Ranking nanobody mutants against a RelE/ParE family toxin

The target is a bacterial RelE/ParE family toxin from a type II toxin-antitoxin system.

Target sequence: MFYKVLYKKEAKKFIKKNKIYGIKFMKAFDEISKDKNKIFEYDIKKYIHKDYYDIFRMRIGDYRAIFRIIDTEIVILVFDIDSRGEIYKK

Starting nanobody, numbered sequentially along the chain: EVQLVESGGGLVQPGGSLRLSCAASRFPFWLHNMYWVRQAPGKGLEWVSEISHNGATTKYPDSVKGRFTISRDNAKNTLYLQMNSLRPEDTAVYYCAARFTLTRPPPGSLDFDYRGQGTLVTVSS

The two are predicted to dock like this:
Amino acid sequence: MFYKVLYKKEAKKFIKKNKIYGIKFMKAFDEISKDKNKIFEYDIKKYIHKDYYDIFRMRIGDYRAIFRIIDTEIVILVFDIDSRGEIYKK
Amino acid sequence: EVQLVESGGGLVQPGGSLRLSCAASRFPFWLHNMYWVRQAPGKGLEWVSEISHNGATTKYPDSVKGRFTISRDNAKNTLYLQMNSLRPEDTAVYYCAARFTLTRPPPGSLDFDYRGQGTLVTVSS
């Protein structure tokens, strides 16, 4: 059973603007979508936000992706990808 | 809207048994180490049990080892605590708690990502 990976507006903007790291993140989420145990091969932490709970942050290089795993919908929802300094302003 | 809902508490005589359940929803339960913690009247939180995200490792303090058994069912998003040979000092509100399995907390930390509302266990004659 494969999860569907959905990228929201800000994540899509990043992927278009930064091809190298856009591809790295898309590959990471694609691997996890096909084998959820791949999640343990990536640098993932809980993302602490004043308005949102139960979200995660994946780090690749200087960039962070903010995402949720929604098991009931079989979806990985990627909200945003940005640099360390920019992701925490949001 | 993460939810952890405990059930199964009640009044029981010393030497008796209870089985607590914790229904988890709206987070990826399978990615979290799960915990039972308790708070006796007028006291702070005390760690009671821990089970790894995949169920492979369980841990207990000496005060409950051999009497309490933690288990989980990731298909049902449910955590359990079987409590046997209950003593009056086990009287407490019991809480289900979760922490992302890749978090590296300080030793002895009771800082969890999520904690439920609790279920009361009273052990009395």

All structures and binding effects here are model predictions, so experiments might show something different.

The first mutant, H32Y in the nanobody's CDR1, is more likely to bind than the starting design, by the model. Histidine only grazes the target's K46 and F56, whereas tyrosine rests against F56. The larger ring probably reaches an aromatic surface that histidine leaves mostly unused. This mutant becomes the template, the best design so far, on which further mutations are made and judged.

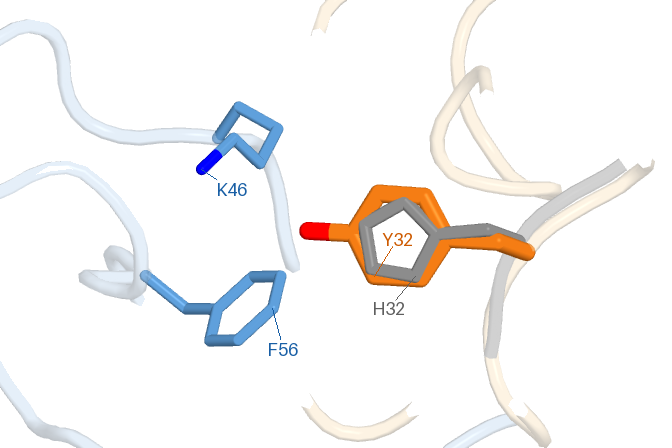
H32Y beside target K46 and F56, with the old side chain gray, the new one orange and target residues blue. In every panel, a dashed line is a polar contact in that particular model; some don't hold up in repeat predictions, and the text doesn't count them.

W30F, also in CDR1, makes binding far less likely in the model. Tryptophan lies against the target's helical residues K36 and I39 and hydrogen bonds to its D71. Phenylalanine is smaller and lacks the ring NH that can donate such a bond. Either difference could matter, but the mutant cannot be placed reliably on the target, so there are no new contacts to compare. The template keeps W30.

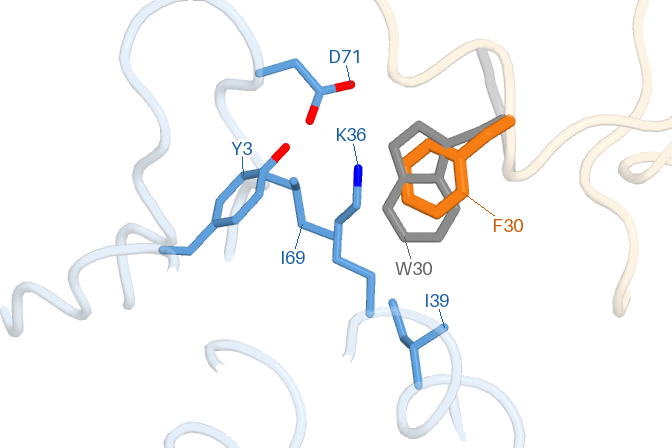
W30F with target Y3, K36, I39, I69 and D71.

With Y32G, the model rates the nanobody much less likely to bind. Glycine removes the ring that meets target F56, and no trustworthy bound arrangement emerges. The lost contact is a plausible cause, and glycine may also loosen CDR1. Y32 stays.

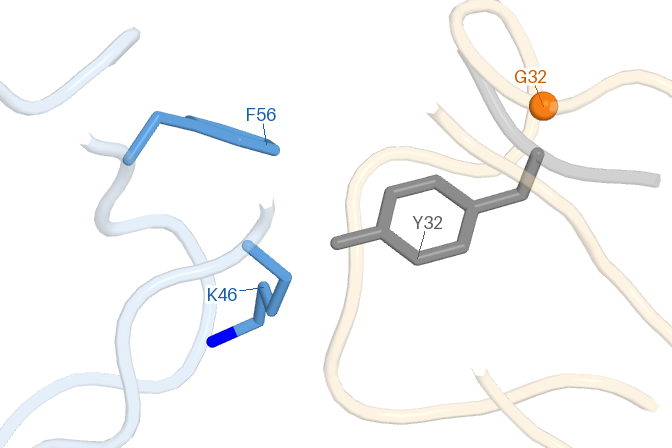
Y32G near target K46 and F56.

In CDR3, T101N lowers the predicted likelihood of binding. Threonine sits against target F40, while asparagine finds no lasting contact with the toxin. Its longer, more polar side chain may be a poor neighbor for a phenyl ring. The mutation is dropped.

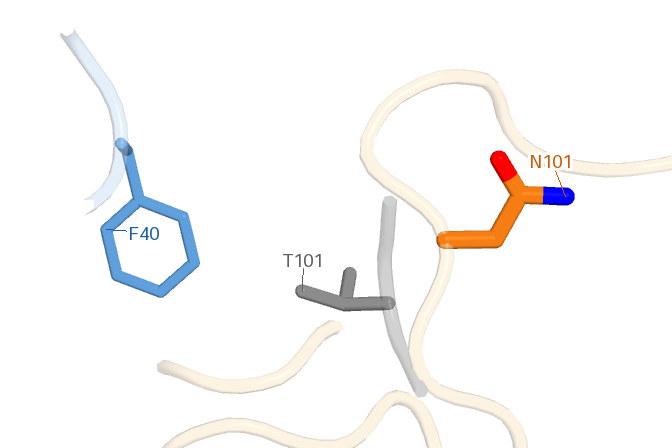
T101N next to target F40.

R26K in CDR1 leaves the nanobody about as likely to bind as the template, by the model. Arginine and lysine both carry a positive charge, and both merely brush target D54. A conservative swap at such a marginal contact apparently matters little, and the template retains R26.

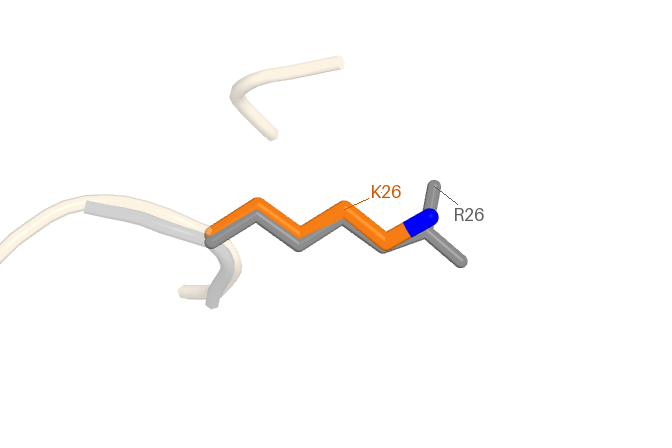
R26K, with no target residue close enough to be drawn.

The CDR1 mutant P28N is more likely to bind, according to the model. Proline leans on target F56. Asparagine instead hydrogen bonds to target D71 and the backbone of target I69, while its own backbone bonds to target D54. Proline has no backbone NH and restricts the shape of a loop, so the gain may come from freeing the backbone as well as from the new side chain. The template now carries P28N/H32Y.

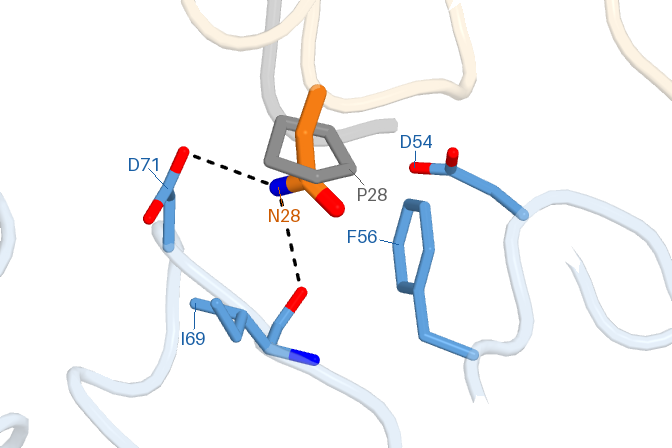
P28N among target D54, F56, I69 and D71.

Y32T sharply reduces the modelled chance of binding. In the updated template, tyrosine hydrogen bonds to target K46 and D54 and lies against D54, whereas threonine holds no steady contact. It has a hydroxyl too, but presumably on too short a side chain. The nanobody's F27 and N28 also lose contacts with target D54, and its W30 parts from target F40. New contacts from its N28 and L102 evidently do not compensate, so Y32 is kept.

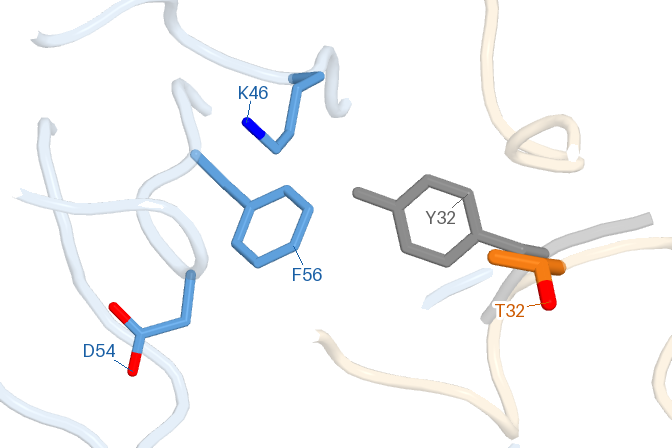
Y32T with target K46, D54 and F56.

Made on the P28N/H32Y template, W30F is far less likely to bind, by the model. Tryptophan spans target K36, I39 and F40 and bonds to D71, while phenylalanine settles against the target's N37 and F40. The hydrogen bonds from nanobody N28 to target D71 and from nanobody Y32 to target K46 disappear as well. This suggests that W30 helps seat the rest of CDR1, and it remains in place.

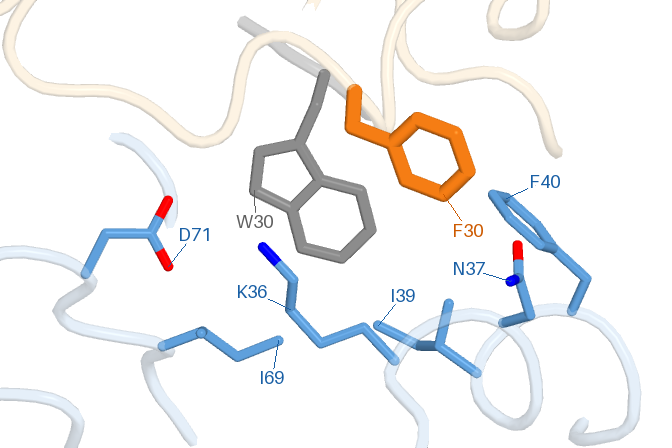
W30F amid target K36, N37, I39, F40, I69 and D71.

T101A in CDR3 raises the predicted likelihood of binding. Threonine rests on target F40 and alanine only skims it, so the contacts do not explain the gain. Taken with T101N, the result hints that a small, nonpolar residue is easier to accommodate beside this ring than a polar one. The template becomes P28N/H32Y/T101A.

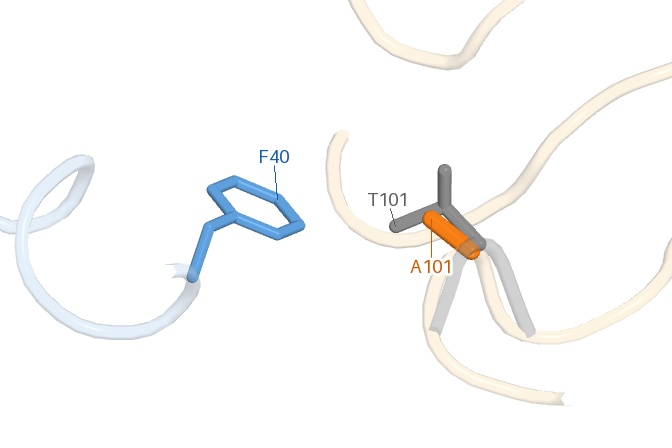
T101A beside target F40.

The model finds Y32Q much less likely to bind than this template. Tyrosine's hydrogen bonds to target K46 and D54 vanish, and glutamine forms no stable contact in their place. As with threonine, nanobody F27 and N28 lose contacts with target D54 and nanobody W30 leaves target F40, although contacts appear elsewhere, such as nanobody E1 on target Y53. A polar group alone seems insufficient without the rigid ring to position it. The template is unchanged.

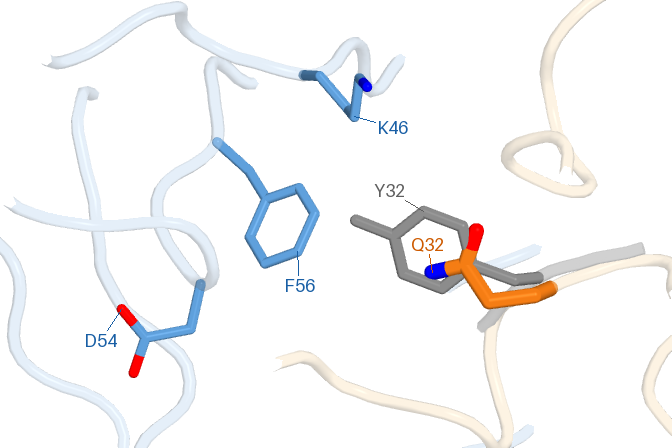
Y32Q near target K46, D54 and F56.

On the template that includes T101A, W30F makes binding less likely in the model. Tryptophan here covers target K36, I39, F40 and I69 and bonds to D71, but phenylalanine retains just K36. Nanobody N28 trades its hydrogen bond to target D71 for one to D54, and nanobody Y114 gains a bond to the backbone of that same D54. These adjustments may be why the penalty is milder than before, but tryptophan is still preferred.

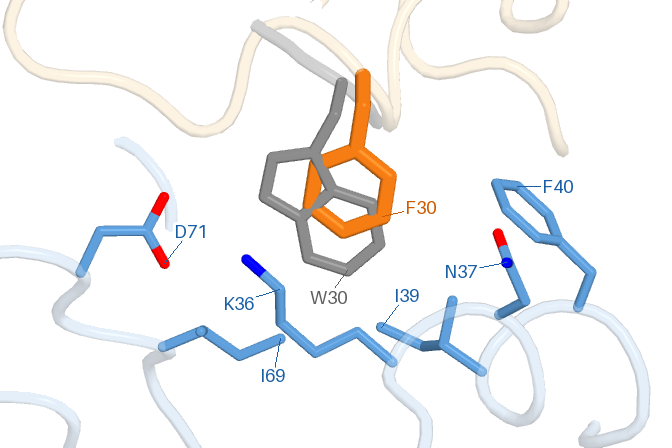
W30F surrounded by target K36, N37, I39, F40, I69 and D71.

For N28R, the predicted chance of binding falls steeply. Like asparagine, arginine bonds through its backbone to target D54 and reaches the backbone of target I69. It also forms salt bridges with the target's D54 and D71, while nanobody F27 loses its contact with D54. These mostly favorable contacts do not account for the result. The long, charged side chain may cost more to fit and strip of water than the salt bridges repay. N28 stays.

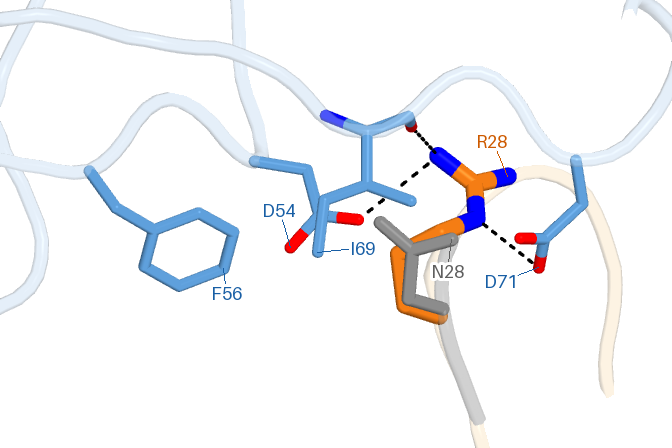
N28R with target D54, F56, I69 and D71.

N28A is about as likely to bind as the template, by the model. Alanine keeps the backbone hydrogen bond to target D54 and touches D71, but gives up asparagine's bonds to D71 and the I69 backbone. Nanobody F27 also leaves target D54, and nanobody Y32 loses its bond to target K46. Since these losses are tolerated, the earlier gain from P28N probably owes more to removing proline than to adding an amide. The template continues with asparagine.

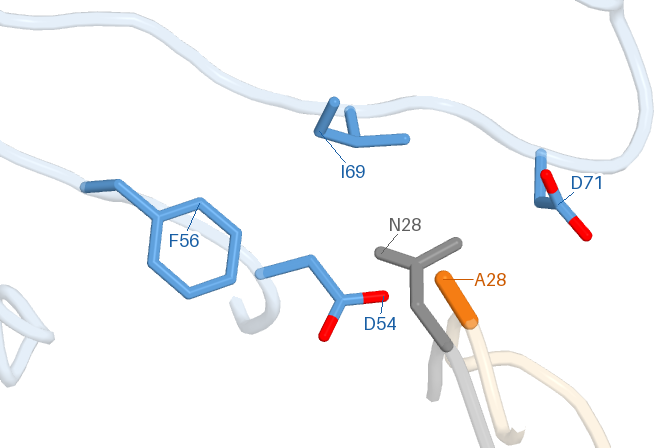
N28A among target D54, F56, I69 and D71.

W30N yields a nanobody that the model considers less likely to bind. In place of tryptophan's broad contact and its bond to target D71, asparagine makes only glancing contact with target K36. Nanobody N28 shifts its hydrogen bonding from target D71 to K36 and D54, and nanobody F27 and L31 each lose a contact. With neither a plain ring nor a small polar group matching it, tryptophan appears useful for both its size and its NH, and it is retained.

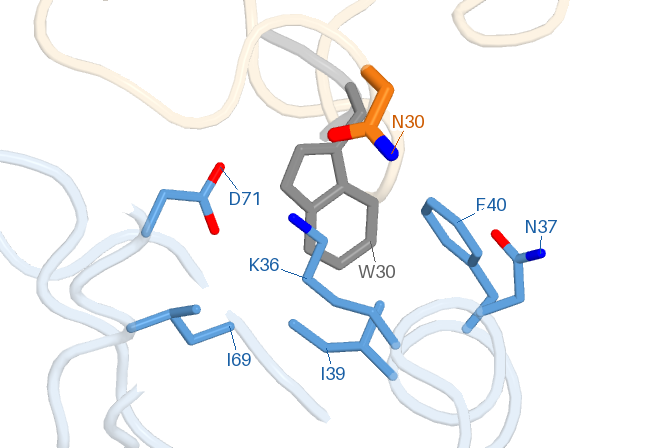
W30N near target K36, N37, I39, F40, I69 and D71.

Binding is predicted to be less likely with L31I in CDR1. Leucine nestles against target I39, F40 and F56, while isoleucine keeps the aromatic partners but misses I39. The two are equal in size, so branching closer to the backbone probably gives the wrong shape for this hydrophobic patch. Added contacts from nanobody Y32 and Y114 to target D54 do not rescue the mutant, and L31 stays.

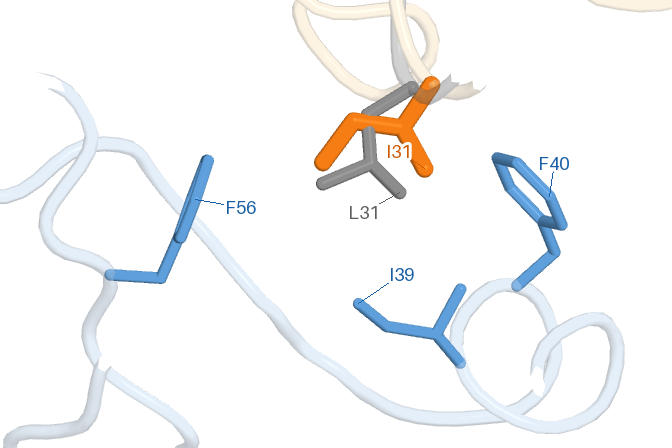
L31I beside target I39, F40 and F56.

N28D is far less likely to bind, by the model. Aspartate preserves the backbone bond and close contact with target D54, but loses asparagine's bonds to target D71 and the I69 backbone. It also puts a negative charge near the acidic D54 and D71. Because alanine loses the same bonds without penalty, charge repulsion is the likelier cause. The mutation is not kept.

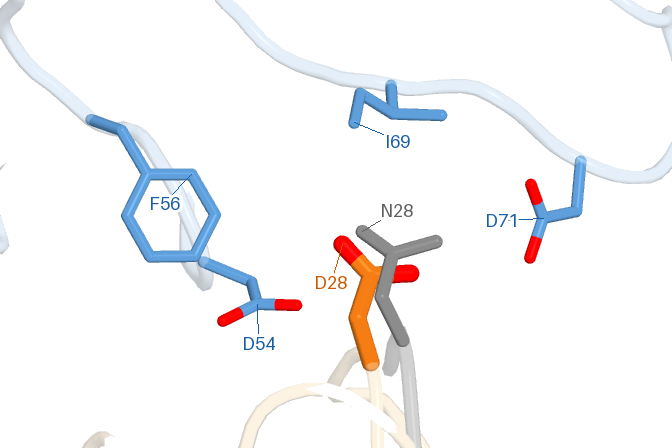
N28D with target D54, F56, I69 and D71.

The best design overall is P28N/H32Y/T101A. By the model, it is far more likely to bind than the starting nanobody, and its interface is predicted with moderate confidence.

Final sequence: EVQLVESGGGLVQPGGSLRLSCAASRFNFWLYNMYWVRQAPGKGLEWVSEISHNGATTKYPDSVKGRFTISRDNAKNTLYLQMNSLRPEDTAVYYCAARFALTRPPPGSLDFDYRGQGTLVTVSS

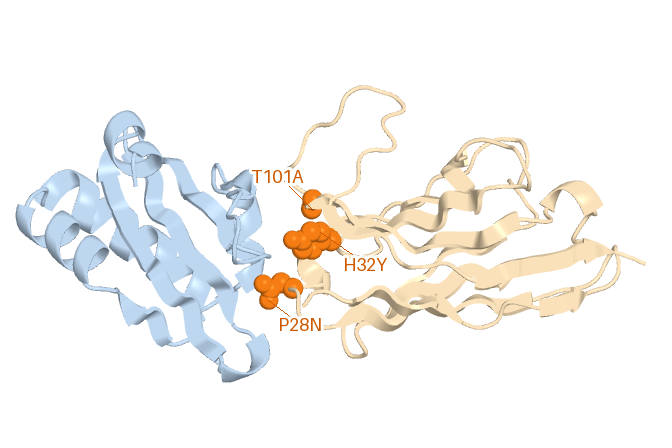
The final complex, with the target pale blue, the nanobody pale orange and the side chains that differ from the start as orange spheres.

Against this toxin, the predictions favor a CDR1 that combines hydrophobic contact with well-placed hydrogen bonds. Nanobody position 30 does best with tryptophan, covering target K36, I39, F40 and I69 and bonding to D71. Position 31 prefers leucine against target I39, F40 and F56, and position 32 prefers tyrosine, which reaches target K46 and D54. Position 28 suits a small, uncharged residue such as asparagine or alanine, with its backbone free to bond to target D54.

In CDR3, alanine is favored at 101. The modelled interface also includes nanobody F100 on target I44, K45, K46 and F56, nanobody H53 and L102 on target F40, and nanobody D113 and Y114 at target K46, though no mutant tests these positions. The predictions argue against proline, arginine or aspartate at 28, smaller side chains at 30 or 32, isoleucine at 31 and asparagine at 101.